Designing a minibinder against a DinB family protein

The site on this DinB family protein from Planctomycetota mixes aromatic side chains with histidines, charged groups and loop backbone. A 64-residue binder has to cover the greasy parts while compensating any polar group it takes out of water. All structures and binding effects here come from computation; none is measured.

Target sequence: MASIHPELLRRPDSSEYFHYYDTYVRLVPDGRCLELLHGQVDTLKAVFSSVSEKEAMLVHAPYQWTLKQVVGHLIDTERVFADRMHRFASGETQPQTGMDQDLYVTHHDYDAPLLQSLVDELILCRQANIMLIGRLQPVAWDRQGQASAHKVSVRALIWMMVGHVIHHLNIVQKRLGRPINSL

Starting binder: MSEEYKAFVEELFDLLSRLVDGERPALTPEQKERIQAMYIEYLKHEAEENGTPFNPNANFSDLF

Computed backbone of the complex, before any changes:
């Protein structure tokens, strides 16, 4: 992967994304976004490697999704954030619609595939996104588009992608009775 | 920004983070109406402050 200048992947300013997404952006430590972008491939493998199909189908109050549906949601988000990165890096100014996450999870039937197949798919999506990010021109990082009625920069989308995975994996580890500080 | 508006924004984002993060139980119709009304009020305020068009059809459930 081509070297990314560290200043391009600095923490986005609060003006670069809708405040709601601080839920994800704040979970990414300063200086660690690029490391975590790559490292989450191995983290995803490790988190789910010992999860049986029976465990993957459990629903733990107060959460509504099976662990398979959680992985499916991570796939959905990876695809949608990648499309936005690609479009906004291209200078696309057309507003992009949001993603109704409940609708997507319901209609993709994520309980049908094997958990490990879903994890493999998510990893492939992340690896493709790493390649996209690695070839962005420096000017592209600052480009902003509009999604879900809010401006967002390409840089912020990358931070949201990393933080969103942290957010859900913290919940997965809690549901599995594991310590969350290893992520 | 006023202290009342800061408190409103904090309540809205707290509700959004707790009620609509995808993994928690589905919202009741009453909860959806409340959050939607707060979200629209937030967007109206922000559009006025920034001098930008307001989208009355924005839906909090599309926040992804």
């Amino acid at each position: 992967m081509a070297s990314i200048h560290p200043e391009l992947l600095r923490r986005p300013d609060s003006s670069e994304y809708f405040h709601y997404y601080d839920t994800y952006v704040r979970l990414v430590p300063d200086g660690r976004c690029l490391e975590l972008l790559h490292g989450q491939v191995d983290t995803l493998k490790a988190v789910f490697s010992s999860v049986s199909e029976k465990e993957a189908m459990l629903v733990h109050a107060p959460y509504q999704w099976t662990l398979k549906q959680v992985v499916g949601h991570l796939i959905d988000t990876e695809r949608v954030f990648a499309d936005r990165m690609h479009r906004f890096a291209s200078g696309e100014t057309q507003p992009q619609t949001g993603m109704d996450q409940d609708l997507y999870v319901t209609h993709h039937d994520y309980d049908a595939p094997l958990l490990q197949s879903l994890v493999d798919e998510l990893i492939l999506c992340r690896q493709a996104n790493i390649m996209l990010i690695g070839r962005l021109q420096p000017v592209a990082w600052d480009r902003q588009g509009q999604a879900s009625a809010h401006k967002v920069s390409v840089r912020a989308l990358i931070w949201m992608m990393v933080g969103h995975v942290i957010h859900h994996l913290n919940i997965v580890q809690k549901r599995l009775g594991r310590p969350i500080n290893s992520l | 920004m006023s202290e009342e508006y800061k408190a409103f924004v904090e309540e809205l984002f707290d509700l959004l983070s707790r009620l609509v993060d995808g993994e928690r139980p589905a919202l009741t119709p009453e909860q959806k109406e409340r959050i939607q009304a707060m979200y629209i009020e937030y967007l109206k305020h922000e559009a006025e402050e920034n001098g930008t068009p307001f989208n009355p059809n924005a839906n909090f459930s599309d926040l992804f």

The start has no reliably modelled binding position. Each design is compared with the parent sequence, the best so far, and all edits are in the binder.

The first design, p.Gly22Ala+p.Asp62Lys, is superior by the score and becomes the parent sequence. A defined complex appears, with two binder loop residues engaged: Ala22 against the target's Trp65, and Lys62 against its Asp100. Replacing an acid beside an aspartate may relieve repulsion, and alanine may steady its loop, but neither edit is tested alone.

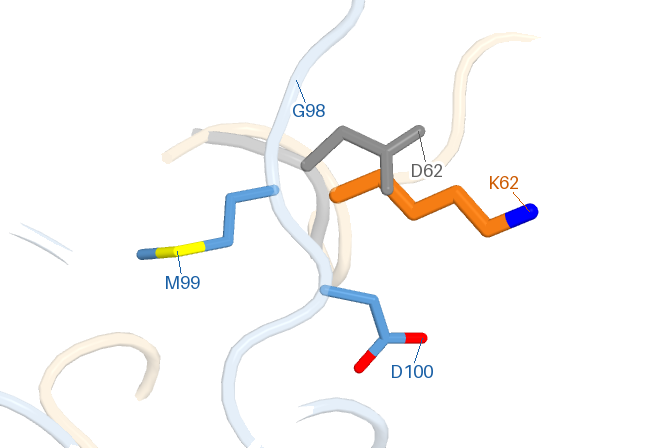
The p.Asp62Lys edit near target Gly98, Met99 and Asp100, with the old side chain gray, the new one orange and the target blue. The close-ups each come from a single predicted structure, whose polar contacts are dashed; the text follows the consensus of the predictions, so the two can differ.

Next, p.Val20Phe+p.Glu23Leu+p.Leu63Trp+p.Phe64Met is predicted to be very harmful, and the complex becomes uncertain. In the parent sequence, Val20 and Leu63 both touch target Tyr20, Glu23 forms a salt bridge with target Arg175, and Phe64 sits among target Tyr21, Tyr24, Phe81 and Met99. Lost charge pairing or crowding by larger rings could each be responsible.

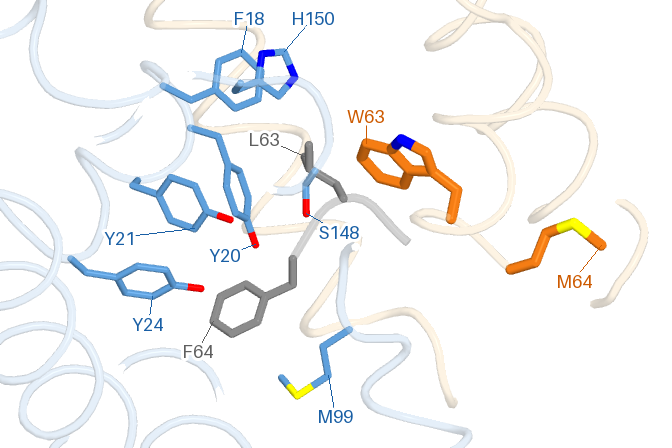
The p.Phe64Met and p.Leu63Trp edits, overlaid on the parent complex near target Phe18, Tyr20, Tyr21 and Tyr24.

The pair p.Leu16Glu+p.Asp21Asn is inferior by the score, with no dependable placement. Both positions lie in the binder's first helix, where Leu16 covers target Tyr20 and Asp21 hydrogen-bonds to target His168. Glutamate is probably a poor cover for a ring, and asparagine may be a weaker partner for histidine.

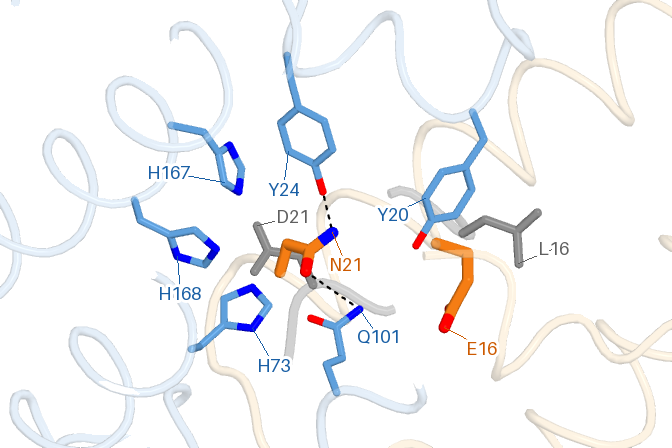
The p.Asp21Asn and p.Leu16Glu edits near target Tyr20, His167 and His168.

With p.Leu19Tyr+p.Arg24Asp+p.Ala26Asp+p.Phe64Ile, the design is superior by the score, and all four edits carry forward. Binder positions 24 and 26 previously only grazed the target; now their backbones hydrogen-bond to those of target Gln64 and Pro62, respectively. Ile64 touches fewer residues than phenylalanine did but keeps target Phe81 and Met99, while position 19 still has no steady contact. The backbone pairing may outweigh the proximity of Asp24 to the target's similarly charged Asp102.

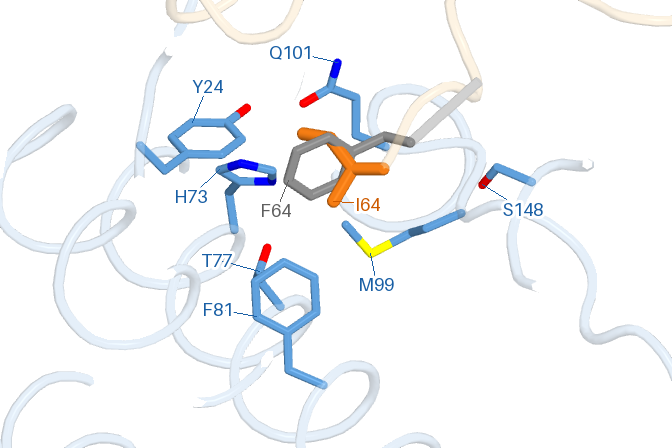
The p.Phe64Ile edit near target Tyr24, Thr77, Phe81 and Met99.

Combining p.Phe13Pro+p.Asp24Asn gives a design that is far inferior by the score and cannot be placed with confidence. Binder Phe13 had rested on target Phe18, His19 and Tyr20, and Asp24 on target Gln64 and Trp65. Proline removes a ring and probably disrupts the first helix, so this says little about asparagine.

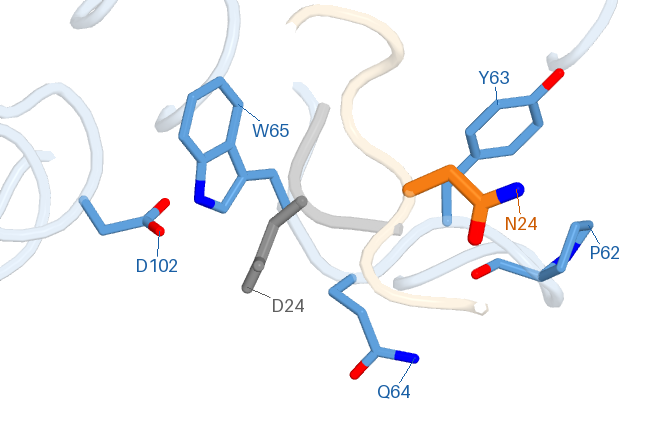
The p.Asp24Asn edit near target Gln64, Trp65 and Asp102.

The set p.Val20Leu+p.Asp21Glu+p.Glu23Leu+p.Ile64Leu is predicted to be strongly harmful, leaving no clear complex. The parent's Asp21 hydrogen-bonds to target Tyr24, His73, His164 and His168, a network that a longer side chain might not fit. Leu23 cannot keep the salt bridge to target Arg175, and the other edits reshape binder contacts with target Tyr20 and Phe81.

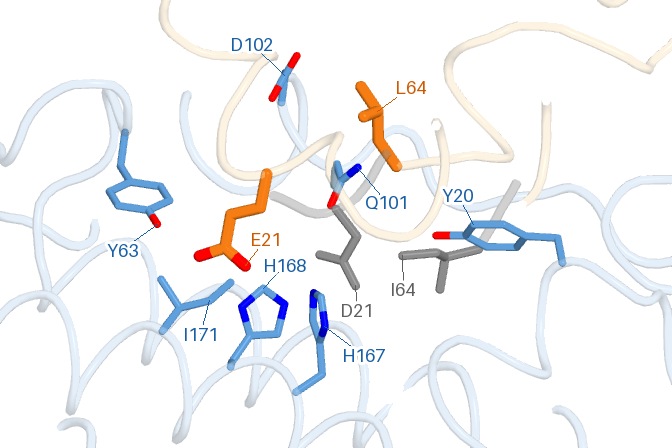
The p.Ile64Leu and p.Asp21Glu edits, overlaid on the parent complex near target Tyr20, His167 and His168.

For p.Leu16Phe+p.Leu63Arg, the result is much inferior by the score, with the binding position unresolved. Both binder leucines had packed against target Tyr20, and Leu63 also against target Phe18. This aromatic surface may accommodate neither a bulkier ring nor a charge.

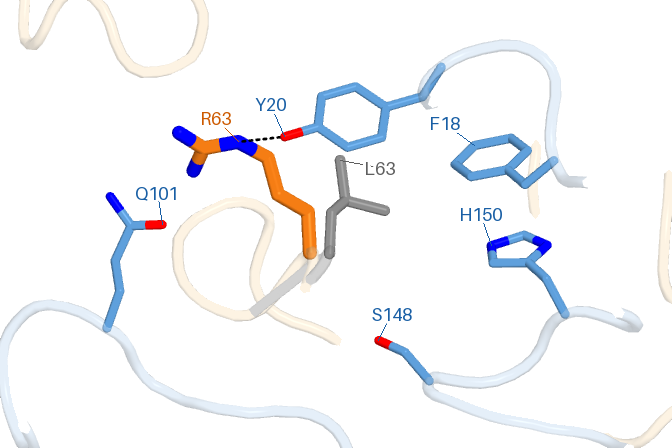
The p.Leu63Arg edit near target Phe18, Tyr20 and Ser148.

The design p.Asp24Val+p.Asp26Ser+p.Tyr39Leu+p.Ile64Val is predicted to be very harmful, and no convincing arrangement remains. It alters both binder residues newly paired with target Gln64 and Pro62, removes the hydroxyl with which Tyr39, in the second helix, reaches target His150, and shortens the side chain against target Phe81 and Met99. Any of these could matter.

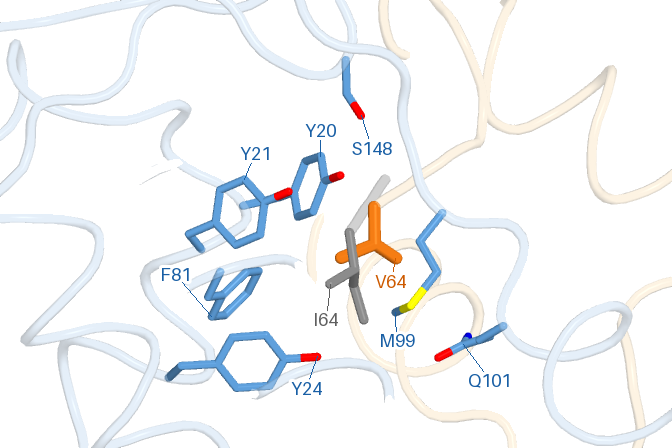
The p.Ile64Val edit near target Tyr24, Phe81 and Met99.

By the score, p.Pro25Gln+p.Lys62Arg+p.Leu63Met is far inferior, and its placement is uncertain. Binder Pro25 had made a backbone hydrogen bond to target Gln64, Lys62 had lain along target Met99 and Asp100, and Leu63 had covered target Phe18 and Tyr20. Losing proline may loosen the loop, while the other edits change shape despite preserving chemical character.

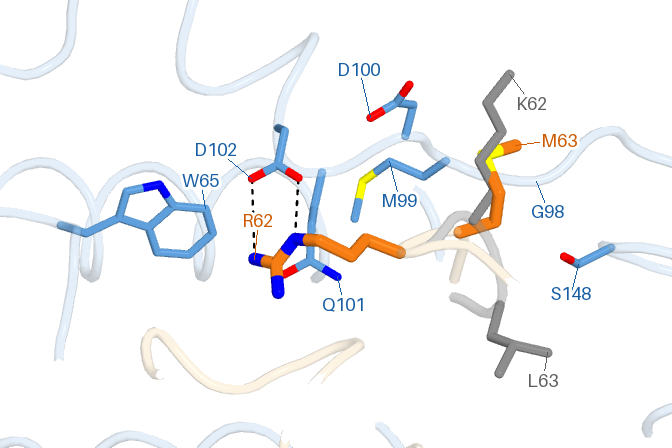
The p.Lys62Arg and p.Leu63Met edits near target Met99, Asp100 and Ser148.

The combination p.Val20Leu+p.Asn57Asp+p.Ser61Ala is also far inferior by the score, though a complex persists. Binder Leu20 keeps valine's contact with target Tyr20 and adds a backbone hydrogen bond there; position 57 stays unengaged and position 61 marginal. However, binder Asp24 loses its hold on target Gln64 and Trp65. That may explain the decline, but which edit causes it is unclear.

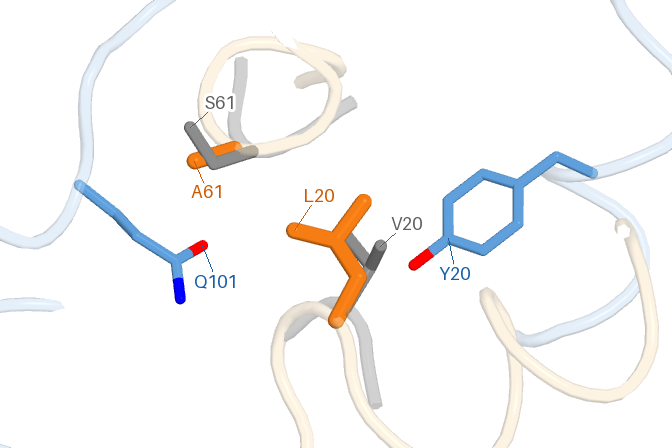
The p.Val20Leu and p.Ser61Ala edits, with target Tyr20 and Gln101.

Introducing p.Phe13Leu+p.Leu16Asp+p.Glu23Asp+p.Tyr39Phe is predicted to be severely harmful, and the model no longer settles on a complex. The binder loses a ring beside target Phe18, puts an acid where leucine met target Tyr20, shortens its reach toward target Arg175 and gives up the hydrogen bond to target His150. These effects cannot be separated.

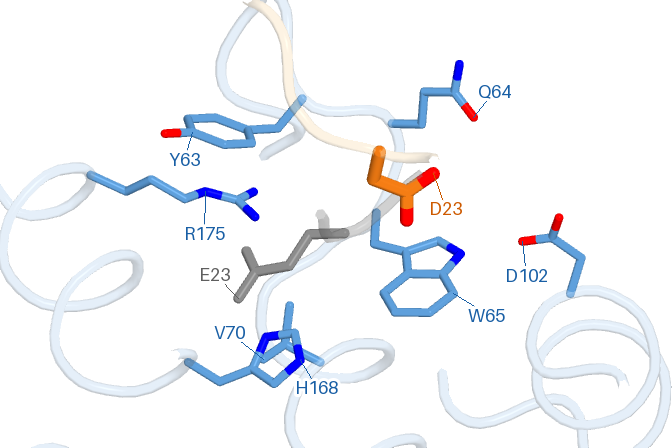
The p.Glu23Asp edit near target Tyr63, Trp65, His168 and Arg175.

The design p.Leu16Ile+p.Val20Leu+p.Asn55Pro is predicted to be helpful and becomes the parent sequence. Binder positions 16 and 20 stay on target Tyr20, Leu20 adds a backbone hydrogen bond to target Gln101, and the previously unengaged position 55 now meets target Ala149. Binder Tyr19 gains a hydrogen bond to target Asp102, while Asp21 trades bonds to target Tyr24, His73 and His164 for one to His167. Leu20 appeared in two much poorer designs, so its value seems to depend on the accompanying edits.

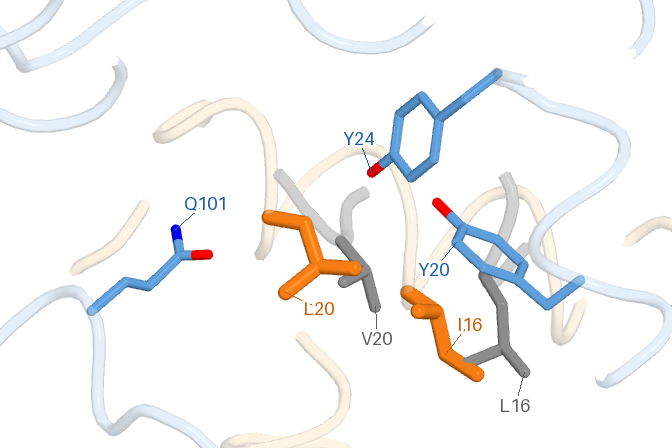
The p.Val20Leu and p.Leu16Ile edits near target Tyr20, Tyr24 and Gln101.

Against this parent, p.Asp24His+p.Pro25Leu is far inferior by the score and has no trustworthy placement. Binder Asp24 had paired its backbone with target Pro62, and Pro25 had touched target Gln64. Larger residues and the loss of proline's constraint may distort the loop.

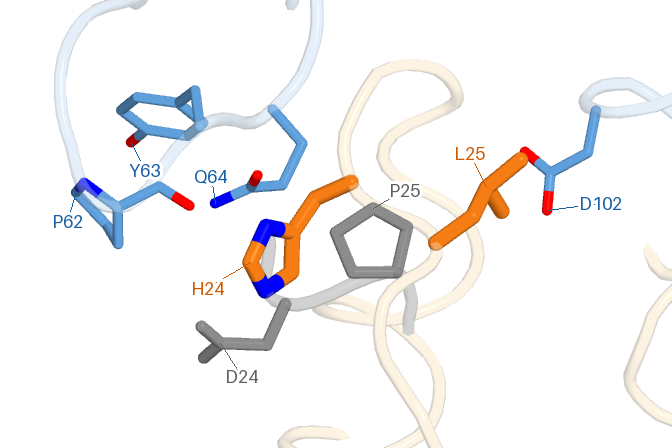
The p.Asp24His and p.Pro25Leu edits, overlaid on the parent complex near target Pro62, Tyr63 and Gln64.

In the same loop, p.Ala22Val+p.Glu23Met is predicted to be very harmful, again without a defined complex. Binder Ala22 pairs its backbone with target Gln64 and touches Trp65, so a branched side chain may not fit. The parent's Glu23 now lies against target Pro62 and Tyr63 without its earlier salt bridge, so losing that bridge cannot be the explanation.

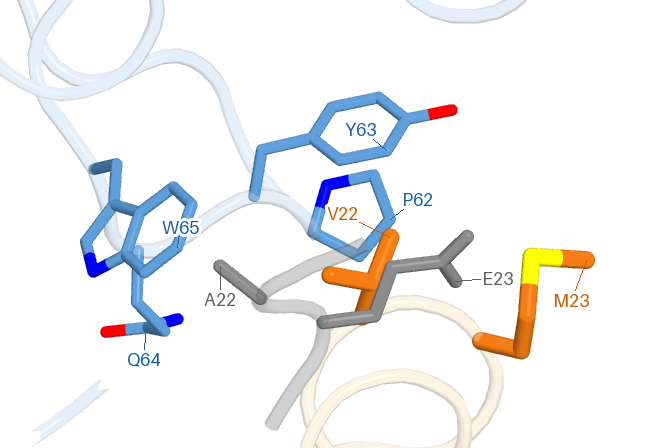
The p.Glu23Met and p.Ala22Val edits, overlaid on the parent complex near target Pro62, Tyr63, Gln64 and Trp65.

The second-helix edits p.Gln31Lys+p.Lys44Arg make a design that is far superior by the score, and both are kept. Neither position touches the target steadily before or after. Elsewhere, binder Tyr42 gains a hydrogen bond to target His19, and Pro25 settles on target Pro62 as Asp24 loses its backbone bond there. The effect may be indirect; the contacts do not account for its size.

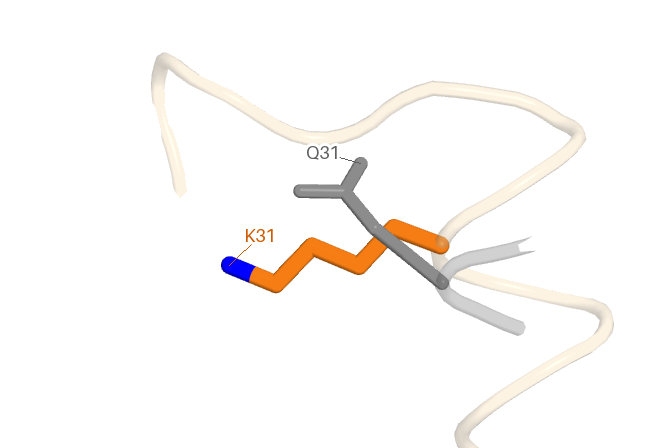
The p.Gln31Lys edit, with no target residue close enough to draw.

The pair p.Tyr19Trp+p.Asp24Ser is predicted to be strongly harmful, although the complex survives. Binder Trp19 keeps a hydrogen bond to target Asp102 but loses tyrosine's packing on Gln101 and Asp102. Ser24 makes a backbone bond to target Gln64, which aspartate only brushed, and binder Leu27 gains contact there, but Pro25 leaves target Pro62. The lost packing may outweigh these additions.

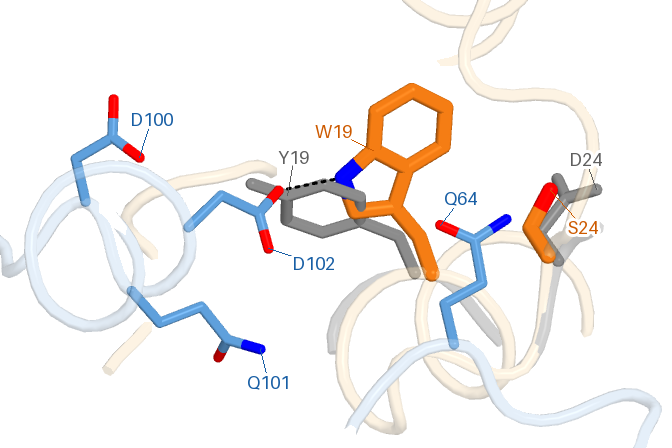
The p.Tyr19Trp and p.Asp24Ser edits near target Gln64, Gln101 and Asp102.

The best design overall is the one that added p.Gln31Lys+p.Lys44Arg. It is far superior to the start by the score, with a confidently predicted interface.

Final binder: MSEEYKAFVEELFDLISRYLDAEDPDLTPEKKERIQAMYIEYLRHEAEENGTPFPPNANFSKLI

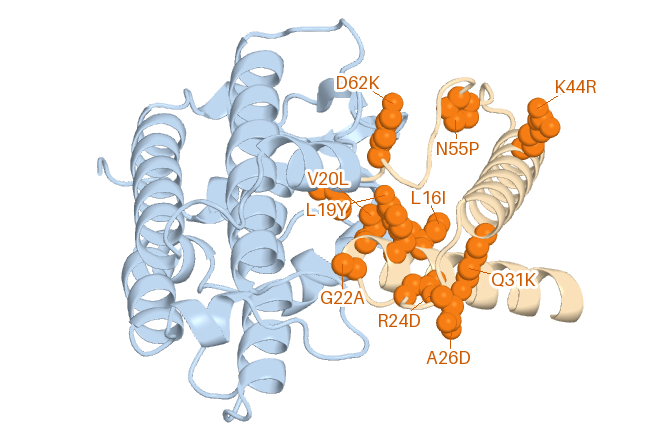
The final complex, with the target pale blue, the binder pale orange and side chains that differ from the start as orange spheres.

The predictions favor hydrophobic cover for the target's aromatic surface: binder Phe13, Leu20 and Leu63 around target Tyr20, and Ile64 against target Tyr24, Phe81 and Met99, with an aliphatic residue at binder position 16. They also favor well-placed polar partners: binder Asp21 for target His167, Tyr19 for Asp102, Tyr39 for His150 and Tyr42 for His19, with binder Lys62 alongside target Asp100. The target loop from Pro62 to Trp65 is best met by a small Ala22 offering its backbone, together with Glu23 and Pro25, in a binder loop that keeps Asp24 and Asp26. Binder Pro55, Lys31 and Arg44 are worth retaining, though the last two make no steady contact.

The predictions argue against new charges at binder positions 16 and 63, proline at 13, extra bulk in the loop from 22 to 25, and replacing Asp21 or Glu23. Because every design combines edits, these preferences remain inferences about individual positions.